# Substitutions in a nanobody against a DUF3240 family protein

The target is a DUF3240 family protein from Alphaproteobacteria.

Target sequence: MGAALCKLTLIYPPASEESLLAVIDELEPALPGFTTLKCDGHGAGFAHASPSERVRGRAERRCLMTVLPEAQAQTLLLTIKQEAPIPSLMYWIEPVNAAGRLQ

Starting nanobody, numbered sequentially along the chain: QVQLVESGGGVVQTGDSLMLSCTVSGHTSNIFILGWFRQTPRKQREFVAAIDSKTDFTIYGNSVKGRFTVSRDNAKNMVYLRMNSLKPEDTAVYFCAVIVRRPGRKRRLGDYDYWGQGTQVTVSS

Every structure here is a prediction, and every binding outcome is computed from those structures rather than measured.

1. The first design carries R107S in the nanobody's CDR3, and its score is essentially unchanged. Arginine lies against target T79 and forms a salt bridge with E83. Serine gives up both contacts but keeps the backbone hydrogen bonds to target E26 and E28, which suggests that the arginine side chain adds little overall. The starting sequence remains the working design.

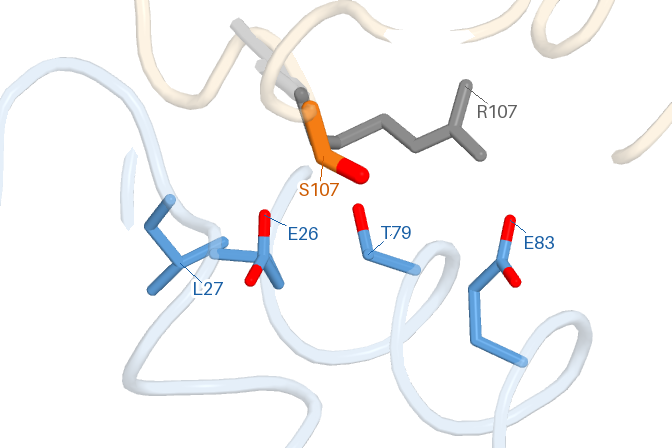
R107S near target E26, L27, T79 and E83, with the old side chain gray, the new one orange and the target's residues blue. Each close-up shows one of several predicted models, with close polar atoms joined by dashes; the description keeps to bonds found in a majority of the models.

2. With I59H in CDR2, the modelled interaction gets weaker. Isoleucine rests on Q74, L77 and L78 of a target helix, whereas the histidine design cannot be placed reliably. A polar ring is probably a poor partner for the two leucines, and I59 stays.

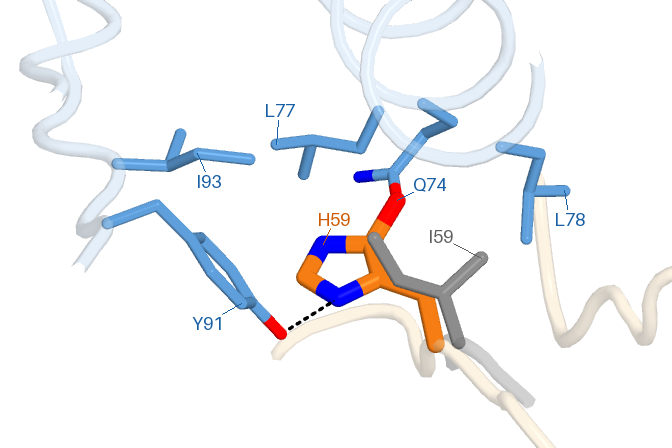
I59H beside target Q74, L77 and L78.

3. R108V, in CDR3, makes no real difference to predicted binding. Both side chains only graze target E28 and T75, so the position appears peripheral. Nearby, binder R107 gains a salt bridge to target E26 while binder K106 loses contact with L27. The substitution is not kept.

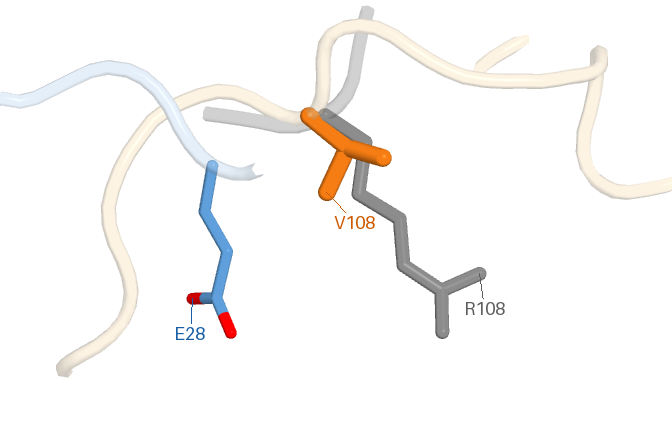
R108V with target E28.

4. The design with L109E in CDR3 is a much poorer predicted binder. Leucine nestles among target L27, Q72, T75 and L76, and its backbone hydrogen-bonds to E28. With glutamate, no dependable binding mode emerges. Burying a charge against target leucines would be costly, so L109 looks like a hydrophobic anchor, and it is retained.

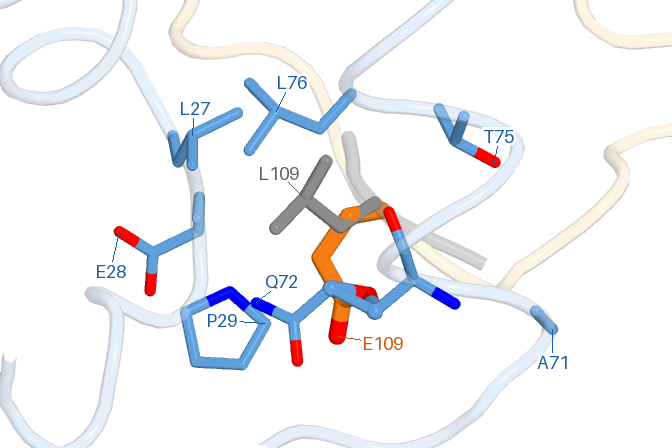
L109E among target L27, E28, Q72, T75 and L76.

5. S53T in CDR2 leaves the score about level. Serine and threonine each brush target Q82, and the extra methyl group finds no clear use. Binder F37 gains a contact with target A71, and binder K54 a hydrogen bond to the Q82 backbone, without evident benefit. The working design keeps serine.

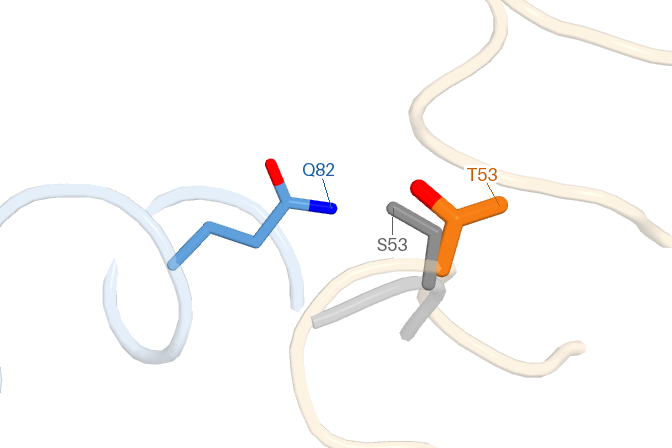
S53T next to target Q82.

6. Combining F57V and I59L in CDR2 gives a design that is inferior by the score. Binder F57 covers target L78 and K81, while I59 meets Q74, L77 and L78. The new design's placement is uncertain. Both replacements are hydrophobic, so size and shape may matter here, but their effects cannot be separated. Neither is adopted.

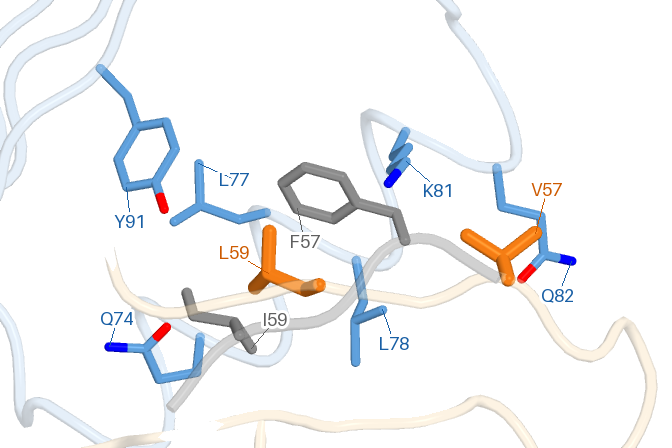
F57V and I59L near target Q74, L77, L78 and K81.

7. After I99M in CDR3, the modelled interaction is about as strong as before. Isoleucine only just reaches target T75, and the longer methionine settles against it. The fuller contact brings no clear gain, so isoleucine stays.

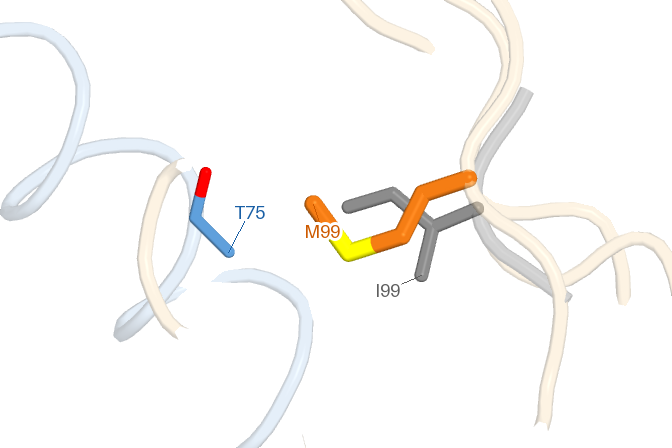
I99M beside target T75.

8. F32Q, in CDR1, yields a poorer predicted binder. Phenylalanine lies across target T79 and Q82, with its backbone hydrogen-bonded to Q82. The glutamine design has no well-defined position on the target. A flexible amide probably cannot replace the broad surface that the ring presents to this helix, and F32 is retained.

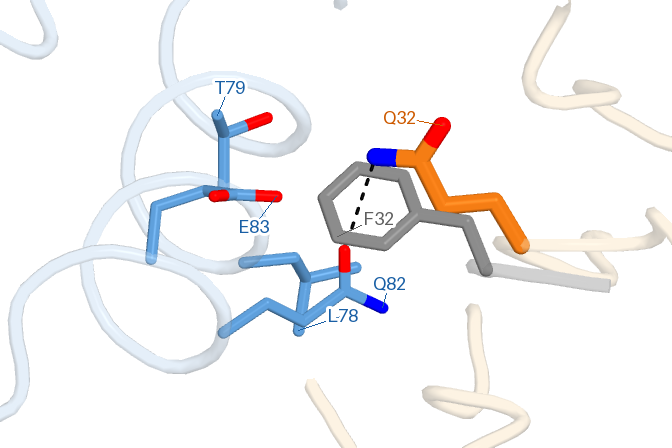
F32Q near target L78, T79, Q82 and E83.

9. The modelled interaction gets much weaker with D52K in CDR2. Aspartate sits against target Q82 and hydrogen-bonds to it, while the lysine design gives no trustworthy complex. The long side chain may crowd the helix, and its positive charge may be unwelcome near target K81. Lysine is dropped.

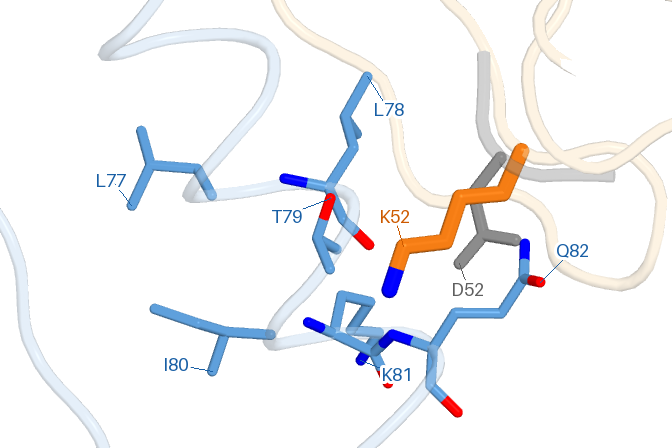
D52K laid onto the earlier design's pose, with target L78, K81, Q82 and their neighbors.

10. By the score, F57Q in CDR2 is far inferior. The ring that covers target L78 and K81 is gone, and the prediction no longer settles on a binding arrangement. Since this substitution is made alone, it shows that position 57 matters in its own right, probably by shielding the leucine and the aliphatic part of the lysine. F57 stays.

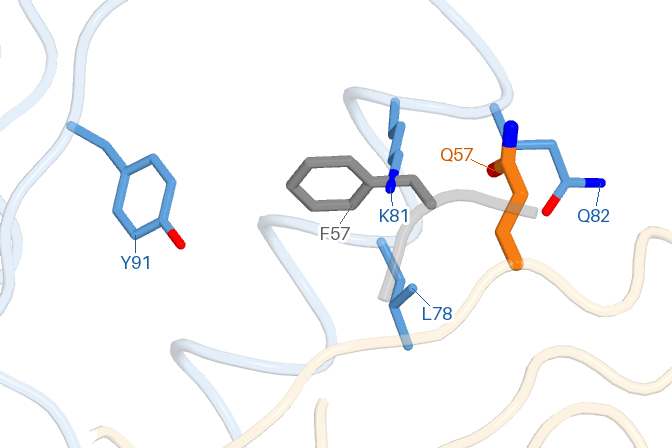
F57Q near target L78, K81, Q82 and Y91.

11. T55V in CDR2 produces a better predicted binder. Valine replaces threonine's hydroxyl with a methyl group and contacts the same target residue, K81. Binder F32 gains target E83, while binder D52, K106 and R107 lose packing against Q82, E28 and T79, respectively. These mixed changes do not clearly explain the gain. This becomes the working design.

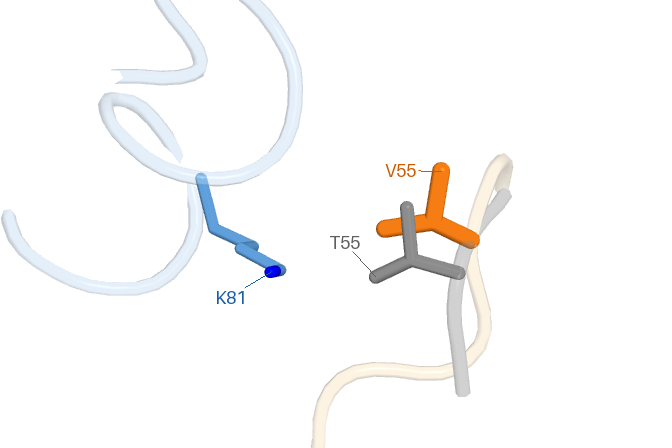
T55V against target K81.

12. With R107F in CDR3, the modelled interaction gets stronger. The salt bridge to target E83 disappears, but the ring spreads over V23, E26, L27, T79 and E83, and the backbone hydrogen bonds to E26 and E28 persist. Despite the glutamates, this site seems to reward filling the space between two helices more than pairing charges. F107 joins V55 in the working design.

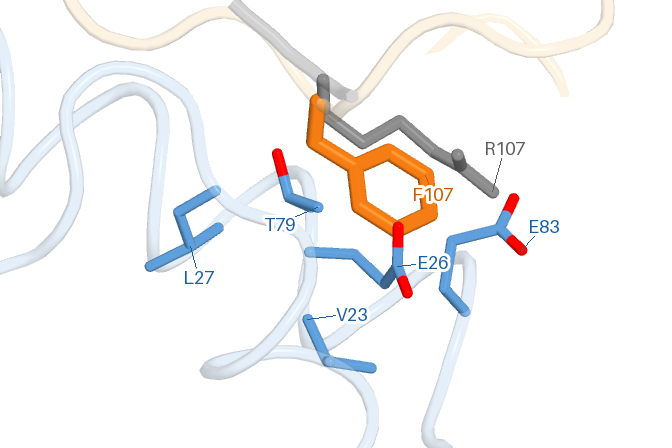
R107F among target V23, E26, L27, T79 and E83.

13. F57L in CDR2 and F107Y in CDR3 together make a much poorer predicted binder. Tyrosine keeps all of phenylalanine's contacts and adds a hydrogen bond to target E83. Leucine 57 touches target K81 and Q82 but leaves L78, and binder D52 loses its hydrogen bond to Q82. Uncovering L78 is a plausible cause, although a cost from the tyrosine hydroxyl cannot be excluded. Both substitutions are set aside.

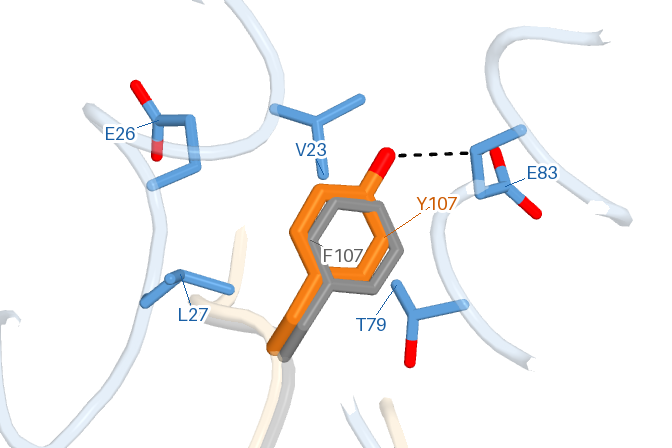
F107Y with target V23, E26, L27, T79 and E83.

14. F107E alone is far inferior by the score. The backbone hydrogen bonds survive, but of the ring's five packing partners only target T79 remains, and the new carboxylate sits close to target E83. Lost packing and charge repulsion probably both contribute, outweighing a salt bridge gained between binder R101 and E83. The working design keeps F107.

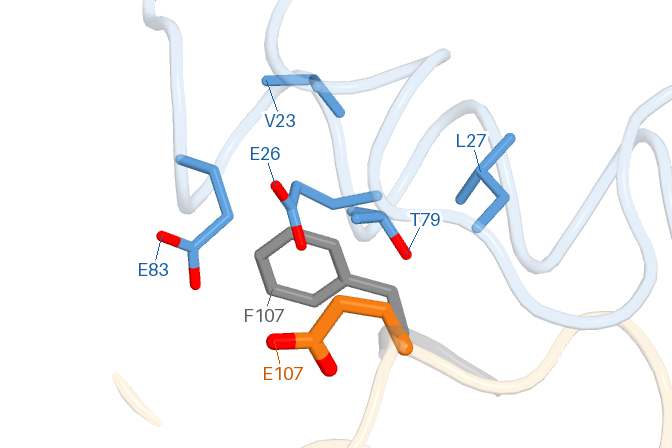
F107E near target V23, E26, L27, T79 and E83.

15. Predicted binding holds steady with V55G in CDR2. Glycine loses valine's contact with target K81. Binder S53 gains hydrogen bonds to target Q82 as D52 loses its own, and binder F57 reaches L77. This rearrangement may compensate, and it argues that K81 contact at position 55 is dispensable. Valine is carried forward.

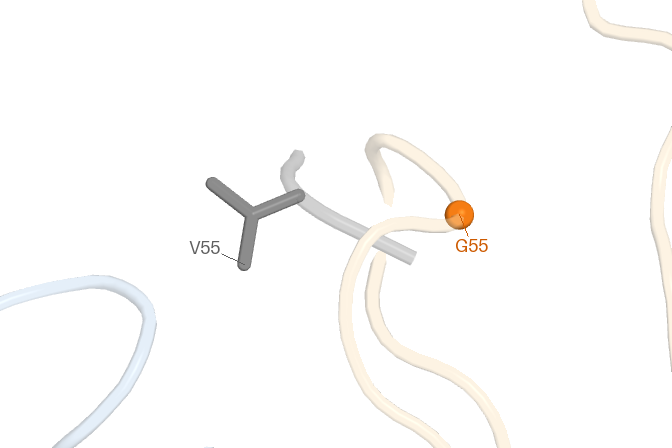
V55G with the old binder laid onto the new pose and no target residue near enough to draw.

16. When F32L in CDR1 is paired with S53E in CDR2, the modelled interaction gets much weaker. Leucine contacts target Q82 and makes a backbone hydrogen bond to it, but lacks the ring's reach to T79 and E83. Glutamate, like serine, only skims Q82. Binder I33, I99 and Y112 all lose target T75. The smaller residue at 32 may loosen the fit, though the added charge could also be responsible. Neither is kept.

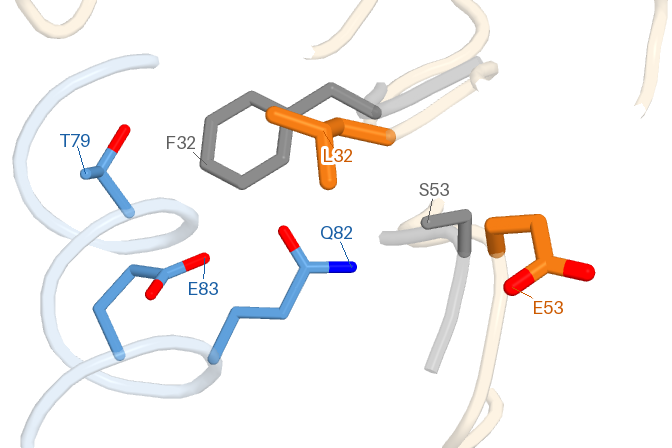
F32L and S53E near target T79, Q82 and E83.

17. The design with I33M in CDR1 is a poorer predicted binder. Methionine preserves isoleucine's contacts with target T75 and L78 and adds T79. However, binder I99 loses T75 and binder F107 loses L27. The longer side chain may disturb the packing around it, so touching more of the target need not help. I33 stays.

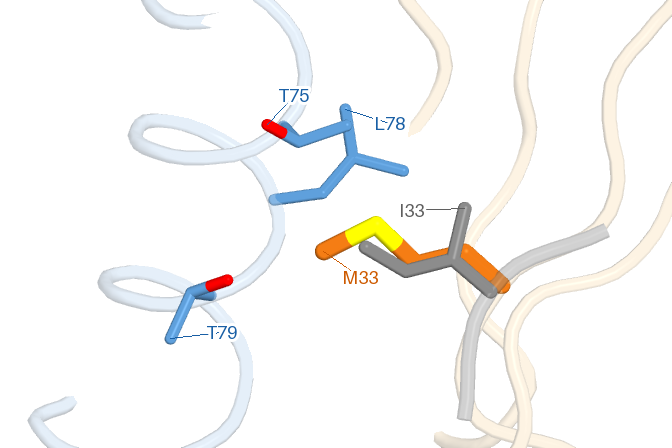
I33M against target T75, L78 and T79.

18. Two CDR3 substitutions, F107K and L109Y, give a design that is far inferior by the score. Lysine forms salt bridges with target E26 and E83 but gives up V23 and T79. Tyrosine retains leucine's contacts, adds packing with target E28 and P29, and hydrogen-bonds to the P29 backbone. Losing the ring at 107 or crowding the site at 109 could outweigh these additions, but the pair does not reveal which. The working design is unchanged.

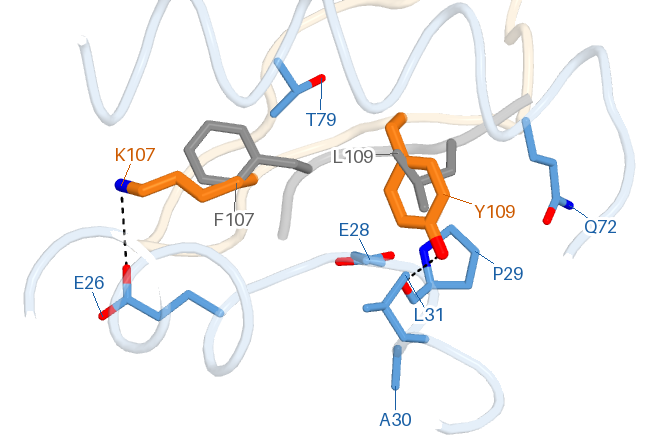
F107K and L109Y near target E26, E28, P29, Q72 and T79.

19. S29F in CDR1 with D52T in CDR2 is superior by the score. Binder position 29 makes no lasting target contact before or after. Threonine 52 trades aspartate's hydrogen bond to target Q82 for packing against L78 and Q82, while binder S53 and the K54 backbone gain hydrogen bonds to Q82. A small neutral residue may suit this spot, although S29F could contribute indirectly and neither is tested alone. Both enter the working design.

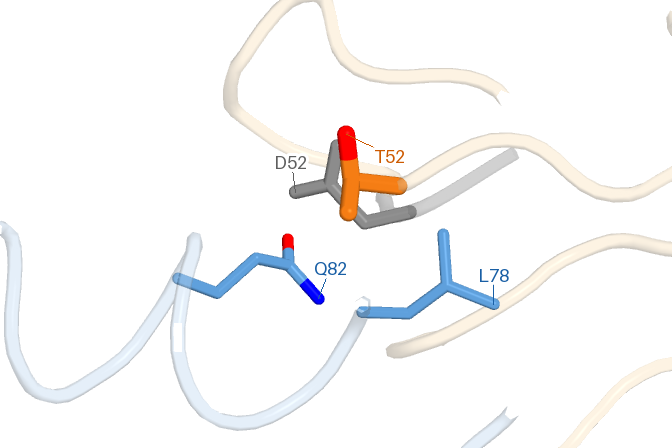
D52T beside target L78 and Q82.

The best design overall carries S29F, D52T, T55V and R107F. It is a much better predicted binder than the starting nanobody, and its interface is modelled with confidence.

Final sequence: QVQLVESGGGVVQTGDSLMLSCTVSGHTFNIFILGWFRQTPRKQREFVAAITSKVDFTIYGNSVKGRFTVSRDNAKNMVYLRMNSLKPEDTAVYFCAVIVRRPGRKFRLGDYDYWGQGTQVTVSS

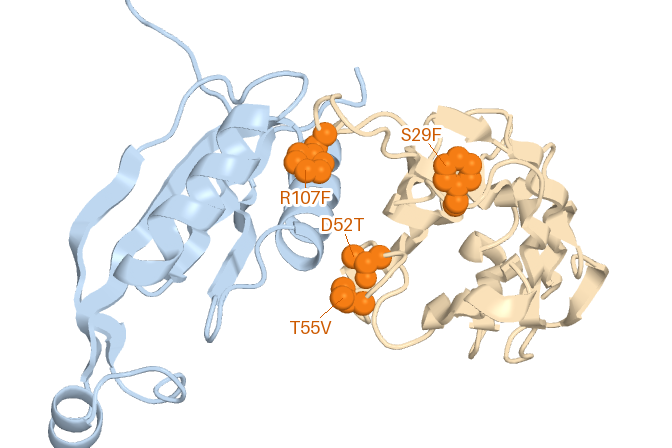
The final complex, with the target pale blue, the binder pale orange and the side chains that differ from the start as orange spheres.

The predictions favor a binder that covers the target helix from Q72 to E83 with well-fitting hydrophobic side chains. Phenylalanine is preferred at binder position 32, over target T79, Q82 and E83, and at 57, over L77, L78, K81 and Y91. Isoleucines at binder positions 33 and 59 flank target L78. In CDR3, the models favor phenylalanine at 107, reaching target V23 and L27, and leucine at 109, against L27 and L76, with both backbones hydrogen-bonded to the E26–E28 stretch.

Target Q82 is the main polar partner in CDR2, met in the best design by compact T52 and hydrogen bonds from S53 and K54. Valine or glycine serves at binder position 55, and positions 99 and 108 tolerate the replacements tried.

The predictions argue against polar replacements at binder positions 32, 57 and 59, methionine at 33, lysine at 52, and glutamate at 107 or 109. Extra salt bridges or contacts are no guarantee of stronger predicted binding, especially when they come at the expense of existing hydrophobic packing.